The target is a kinase from Bacillales, possibly just one domain of it.

Target sequence: MATFLLGDYVTAHYKTGKYIGEIAEDRGHVYVVKVLAVLKHPQQGDLHNPGQTENVFFHQRKALSFSEKANVSKSVVKPFNGDIPDYQQSLKQAVDQLKNKLQKDNAFNQKATRQLEQLEQQYFG

Starting nanobody, numbered sequentially along the chain: DVQLQESGGGLVQAGGSLRLSCAASGSLSDYNLVGWWRQAPGKEREFVARILSSGIIQLADSVKGRFTISIDSAENTLALQMNRLKPEDTAVYYCFARKRKQYWGQGTQVTVSS

The two are predicted to dock like this:
């Protein structure tokens, strides 16, 4: 497991999303990571029953915002050695990538795509 | 885009001192992180010393107590004072500044003879 210093740029998984961020704090068992860009948009819907649409737990999940801080397990943190993309551009690309993965016509993907379309209005107006 | 230009490298005997300087074309205070990395032949580039925008100074363990990093705001330069130099410090030293993009200088050779 790699050790990171304050100010190091990293990738980190947080819930079902993936981000580029900066180590803001080392709390021993977790890092506090400040978000700089989005690599993978969070999945939509119930995480406990992937692909299910049968109950009221179809959750909308926003990506973490620019400069938002999250506590992440040290095991999901990896070095990032490139340039940080523009946050808004990275968010748009991450949304588009997830929509592309949801193109198969089924009830789950239709609901997930609808959530992403609503989120797009919030992110981009 | 910032341009970074190192100076002050050279040949020095073990135990000696050198002061590296890095002139920047834009304000160093605008960057999240500025610092010095080095690369010895056949090795990967490694962190030496850096200053975060918060003012926190970080040094690699191998240089603690021997190297000092500072910014001269009036001259807009980043300096690395290297004391008690060892042959193991022989490397090309690079000035580095980072926001979203990373900017590197061309490097300056430091050679420490035994």
């Amino acid at each position: 497991m790699a050790t990171f210093l304050l100010g190091d740029y990293v990738t980190a998984h947080y819930k079902t999303g993936k981000y580029i961020g900066e180590i803001a704090e080392d709390r021993g068992h977790v890092y506090v990571v400040k978000v700089l860009a989005v690599l993978k948009h969070p999945q939509q819907g119930d995480l406990h029953n992937p692909g299910q649409t049968e109950n009221v737990f179809f959750h909308q999940r926003k990506a973490l915002s620019f400069s938002e801080k999250a506590n992440v397990s040290k095991s999901v943190v990896k070095p990032f050695n490139g340039d940080i993309p523009d946050y808004q551009q990275s968010l748009k690309q991450a949304v588009d990538q997830l929509k592309n993965k949801l193109q198969k016509d089924n009830a789950f993907n239709q609901k997930a795509t609808r959530q992403l379309e609503q989120l797009e209005q919030q992110y981009f107006g | 885009d910032v341009q970074l230009q190192e100076s002050g490298g050279g040949l020095v005997q073990a135990g000696g001192s050198l002061r590296l300087s890095c002139a920047a074309s834009g304000s160093l205070s605008d960057y999240n992180l500025v610092g010095w990395w080095r690369q010895a032949p056949g090795k990967e580039r490694e962190f030496v010393a850096r200053i975060l925008s918060s003012g926190i100074i970080q040094l690699a363990d191998s240089v603690k107590g021997r190297f000092t990093i500072s910014i001269d705001s009036a001259e807009n330069t980043l300096a690395l004072q290297m004391n008690r130099l060892k042959p193991e410090d022989t490397a090309v030293y690079y000035c580095f500044a980072r926001k979203r993009k990373q900017y590197w200088g061309q490097g300056t050779q430091v050679t420490v003879s035994s």

None of these binders has been made or tested; all structures and binding effects are predictions.

## Variant 1

Problem: Binder Q58 in CDR2 rests on target L5 and hydrogen-bonds to the L6 backbone. Binder Q102 in CDR3 hydrogen-bonds to target N81, G82 and D83. What do Q58N and Q102L do together?

Solution: The pair is disfavored by the calculation, so the starting design remains the current lead. No reliable pose emerges. The shorter asparagine may fall short of target L6, but neither mutation is isolated.

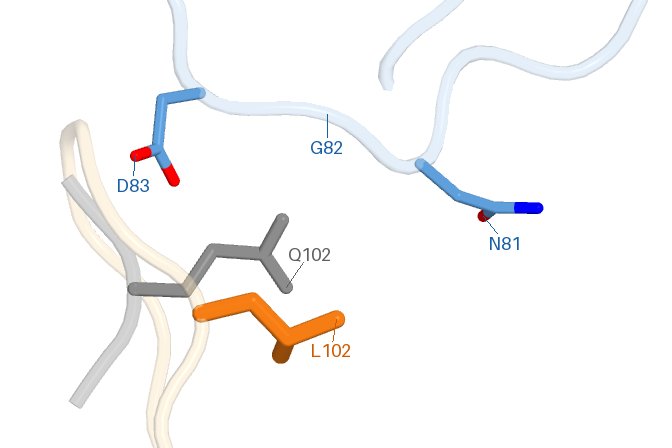
Q102L beside target N81, G82 and D83, with the old side chain gray, the new one orange and target residues blue. Only one of the repeated predictions is pictured each time, with dashes for its possible hydrogen bonds; the text counts only contacts that most of the models share.

## Variant 2

Problem: Binder L52 in CDR2 lies against target L6, and Q102 bonds to the target's N81–D83 loop. How do L52V and Q102T fare?

Solution: The calculation strongly disfavors them and cannot place the binder with confidence. Both replacements are shorter and branch near the backbone, which may cost reach.

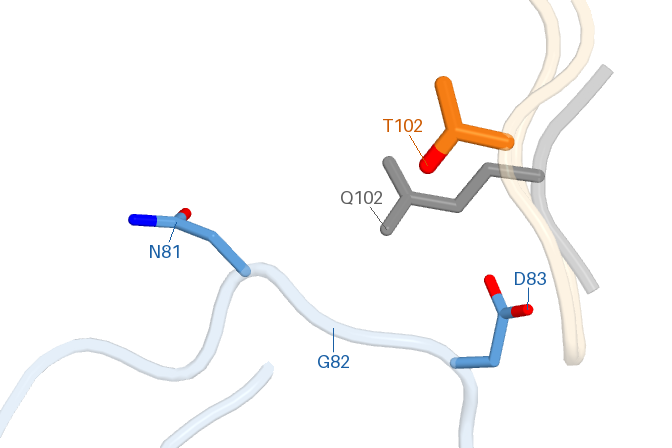
Q102T with target N81, G82 and D83.

## Variant 3

Problem: Binder L33 in CDR1 only grazes target G7, while L52 contacts target L6. What follows from L33R and L52F?

Solution: This variant is favored and becomes the current lead. R33 hydrogen-bonds to the target's G7 backbone and Y9, lies against Y9, and forms a salt bridge with E22. F52 settles on target G7. Binder R98 shifts its hydrogen bond from target G7 to G82, while Q58 loses its contact with target L5 and K99 its bond to target Y9. Arginine's reach and charge plausibly help, though F52 may share the credit.

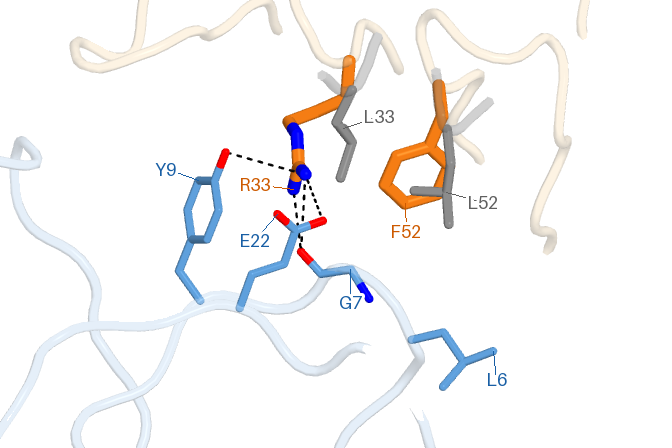
L33R and L52F with target L6, G7, Y9 and E22.

## Variant 4

Problem: Binder R33 engages target G7, Y9 and E22. R98 in CDR3 leans on target Y9 and bonds to the G82 backbone. What happens with R33K and R98G?

Solution: They are heavily disfavored, with no dependable pose. Lysine keeps the charge but offers fewer hydrogen bonds, and glycine removes a side chain altogether; either could matter.

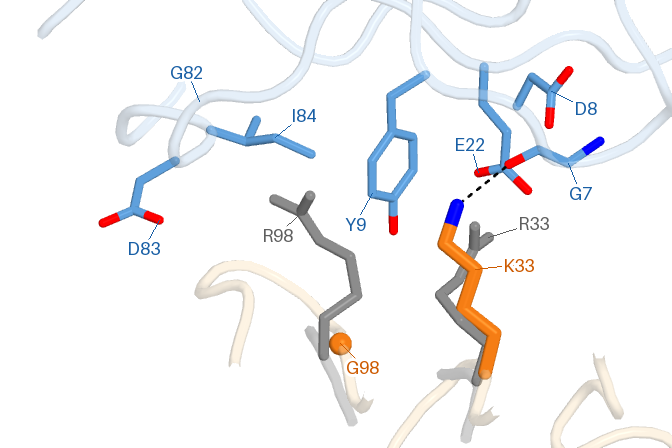
R33K and R98G among target residues including G7, Y9, E22 and G82.

## Variant 5

Problem: R33L alone restores the original leucine in place of the arginine contacting target G7, Y9 and E22. How does it compare?

Solution: The calculation strongly disfavors the reversal, leaving the binding geometry uncertain. Since F52 is still present, this isolates R33 as important to the current lead, probably through polar bonds that leucine cannot make.

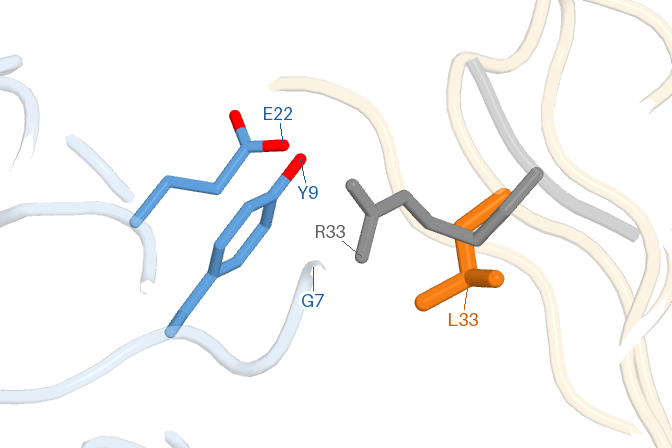
R33L with target G7, Y9 and E22.

## Variant 6

Problem: Binder R98 touches target Y9 and G82, and Q102 now bonds to the target's N81 backbone. What is the effect of two tyrosines, R98Y and Q102Y?

Solution: The pair is disfavored by a wide margin, and its contacts cannot be assigned. Rigid rings may fit poorly where flexible side chains approach the target's backbone.

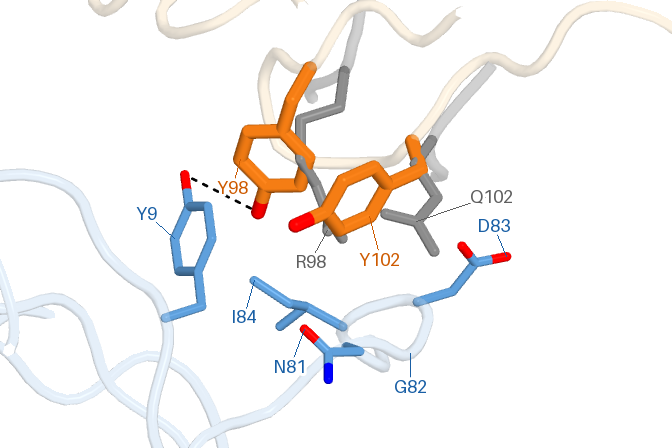
R98Y and Q102Y with target Y9 and N81–I84.

## Variant 7

Problem: Binder F52 covers target G7. R100 in CDR3 pairs backbones with target I84, lies along I84–D86 and forms a salt bridge with D86. Where do F52W and R100F leave the design?

Solution: It is strongly disfavored, without a trustworthy pose. Phenylalanine cannot keep the salt bridge, and tryptophan may be too large, but their effects are not separated.

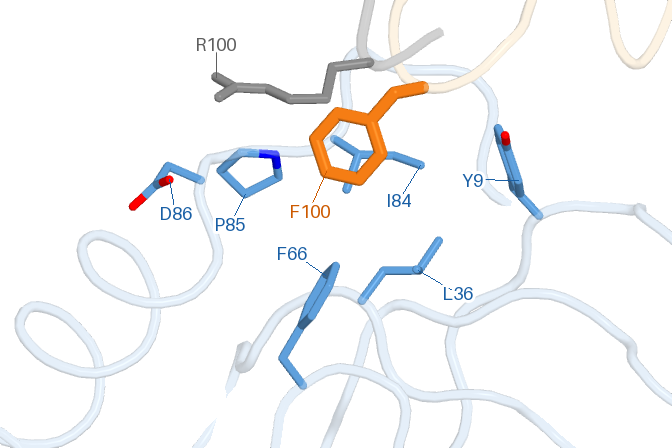
R100F among target residues including I84, P85 and D86.

## Variant 8

Problem: Binder Q102 hydrogen-bonds to the backbone of target N81. What does Q102Y do by itself?

Solution: Even alone, it is sharply disfavored by the calculation. No convincing complex shows why, though the bulky ring may crowd the target loop.

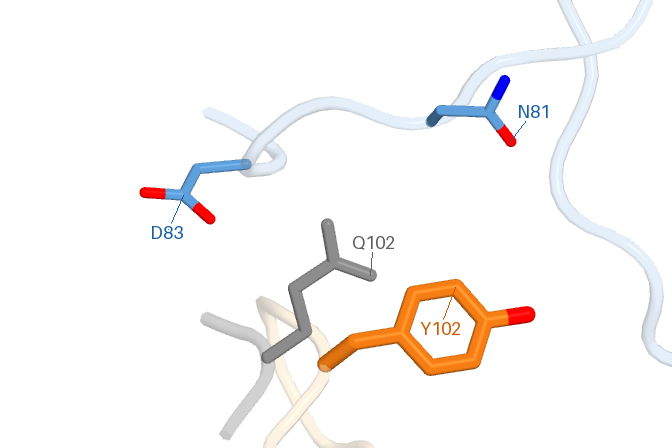
Q102Y with target N81 and D83.

## Variant 9

Problem: Binder R98 spans target Y9 and G82, and K101 in CDR3 rests against target D83. How are R98Y and K101L received?

Solution: The calculation heavily disfavors them and settles on no clear pose. Tyrosine may disrupt the bond to target G82, while leucine removes a positive charge beside an acidic residue.

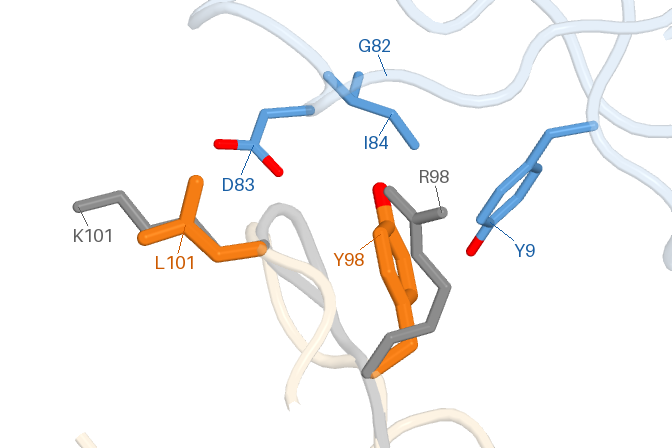
R98Y and K101L laid onto the earlier design's pose, with target Y9, G82, D83 and I84.

## Variant 10

Problem: Binder N32 in CDR1 just brushes target Y9, and Q102 bonds to the target's N81 backbone. What comes of N32D with Q102L?

Solution: The calculation favors the pair, and both join R33 and F52 in the current lead. D32 still hardly meets target Y9. L102 gives up the bond to target N81 and bonds to D83 through its own backbone. These contacts do not clearly explain the gain. Q102L also appears in disfavored variant 1, so the accompanying mutations evidently matter.

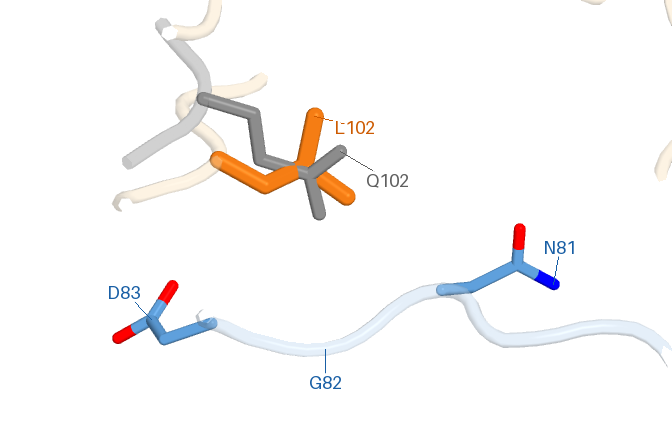
Q102L with target N81, G82 and D83.

## Variant 11

Problem: The ring of binder F52 sits on target G7. What does F52N change?

Solution: This mutation is strongly disfavored, and the pose becomes uncertain. Glycine leaves the target's backbone exposed, and a small polar amide probably covers it less well than a broad hydrophobic side chain.

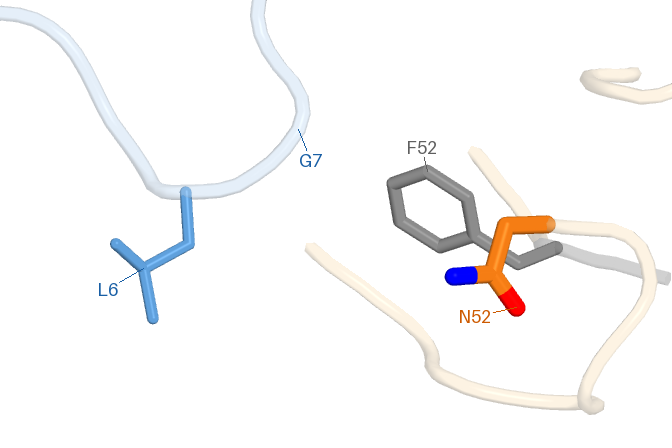
F52N with target L6 and G7.

## Variant 12

Problem: Binder R98 contacts target Y9 and G82, while the L102 backbone bonds to target D83. How do R98F and L102S compare with the current lead?

Solution: They are disfavored by a large margin, with no reliable placement. Phenylalanine's side chain cannot hydrogen-bond to the target's backbone, and serine offers little packing surface; either may contribute.

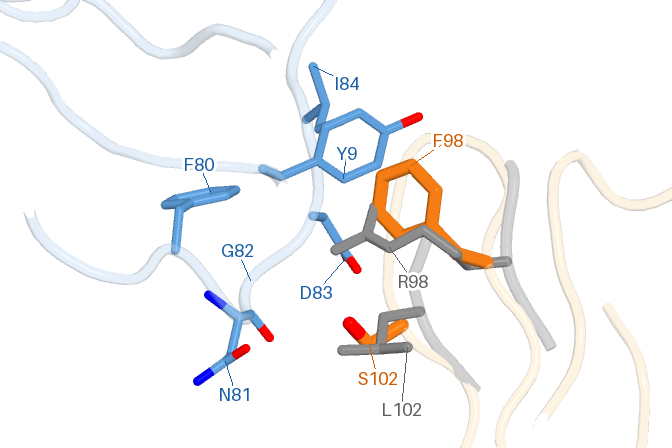
R98F and L102S laid onto the earlier design's pose, with target Y9 and F80–I84.

## Variant 13

Problem: R98N puts a small amide where the binder meets target Y9 and the G82 backbone. What is the result?

Solution: The calculation strongly disfavors it and yields no credible contacts. Asparagine can donate a hydrogen bond, but it may be too short to reach both target residues.

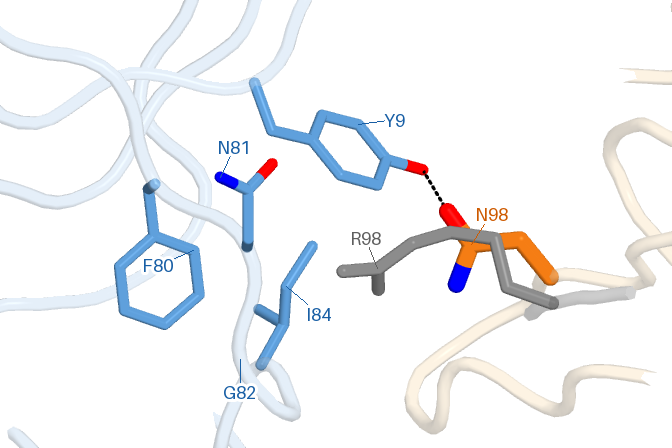
R98N with target Y9, F80, N81, G82 and I84.

## Variant 14

Problem: Binder R50 in CDR2 bonds to the target's L6 backbone and forms a salt bridge with D8. K101 touches target D83. What do R50N and K101R bring?

Solution: The variant is heavily disfavored, its pose unresolved. Losing the salt bridge is a plausible cause, since K101R preserves charge, but neither mutation is tried alone.

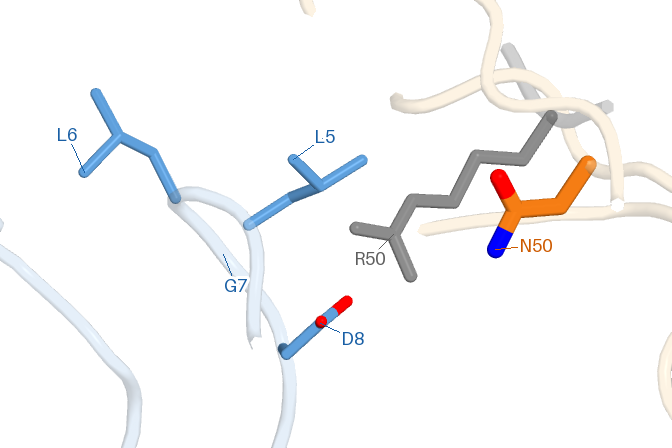
R50N with target L5, L6, G7 and D8.

## Variant 15

Problem: Binder F52 lies over target G7, and the L102 backbone bonds to target D83. How do F52T and L102I fare?

Solution: The calculation sharply disfavors the combination and offers no firm geometry. Threonine may cover target G7 poorly, and isoleucine's branching could disturb the binder loop.

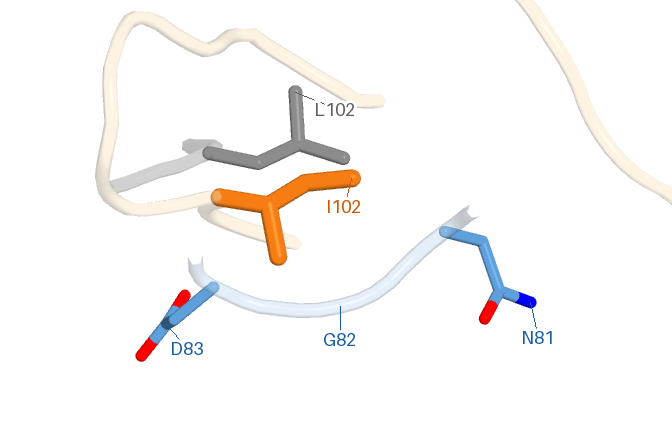
L102I with target N81, G82 and D83.

## Variant 16

Problem: Binder R98 lies against target Y9 and bonds to the G82 backbone. What happens with the neutral amide of R98Q?

Solution: It is favored by the calculation and enters the current lead. Q98 keeps both contacts, and binder L102 now also presses against target G82. Positive charge therefore seems unnecessary here. Glutamine is one carbon longer than asparagine, which may supply the needed reach.

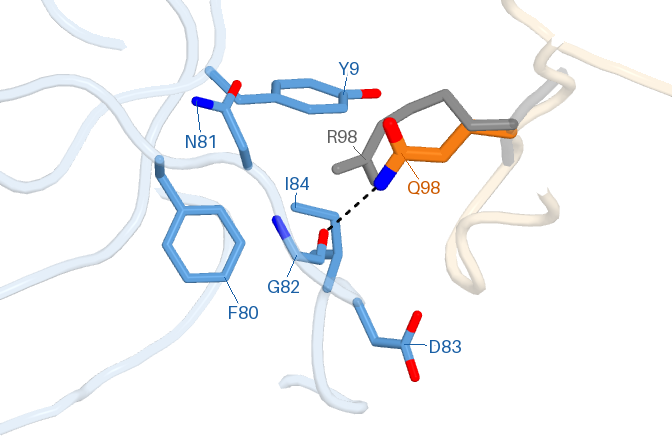
R98Q with target Y9 and F80–I84.

## What the target wants

The best design carries N32D, L33R, L52F, R98Q and Q102L. The calculation strongly favors it over the start, with moderate confidence in the predicted interface.

Final sequence: DVQLQESGGGLVQAGGSLRLSCAASGSLSDYDRVGWWRQAPGKEREFVARIFSSGIIQLADSVKGRFTISIDSAENTLALQMNRLKPEDTAVYYCFAQKRKLYWGQGTQVTVSS

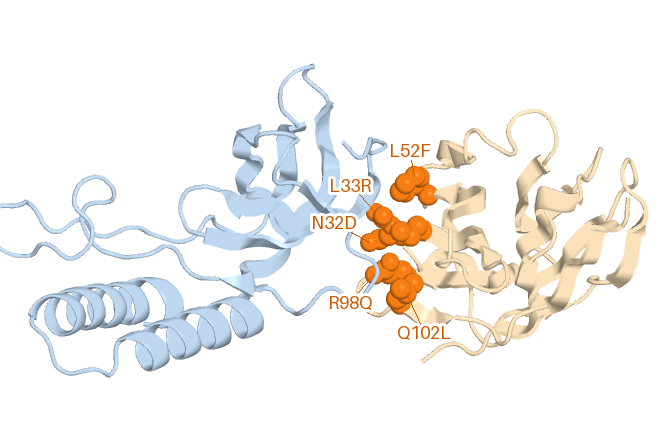
The final complex, with the target pale blue, the binder pale orange and side chains that differ from the start as orange spheres.

The predictions favor a binder that grips two target patches. At the first, L5–Y9 together with E22, they favor arginines at binder positions 33 and 50, paired with target E22 and D8 respectively. The evidence is firmest for R33. Binder F52 gives hydrophobic cover to target G7, while binder F47 and Q58 rest on target L5.

At the second patch, the target's N81–D86 loop, backbone hydrogen bonds feature prominently. Binder position 98 does best with a flexible donor long enough to link target Y9 and G82, with glutamine preferred to arginine. Binder R100, K101 and L102 line this loop, and framework W37 meets target N81. The separate merits of D32 and L102 remain unknown.

The predictions argue against returning to leucine at binder position 33, asparagine at 52 or 98, and tyrosine at 102. Aromatic residues at 98 or 100, and the loss of R50, also look unfavorable, though that evidence comes only from paired mutations.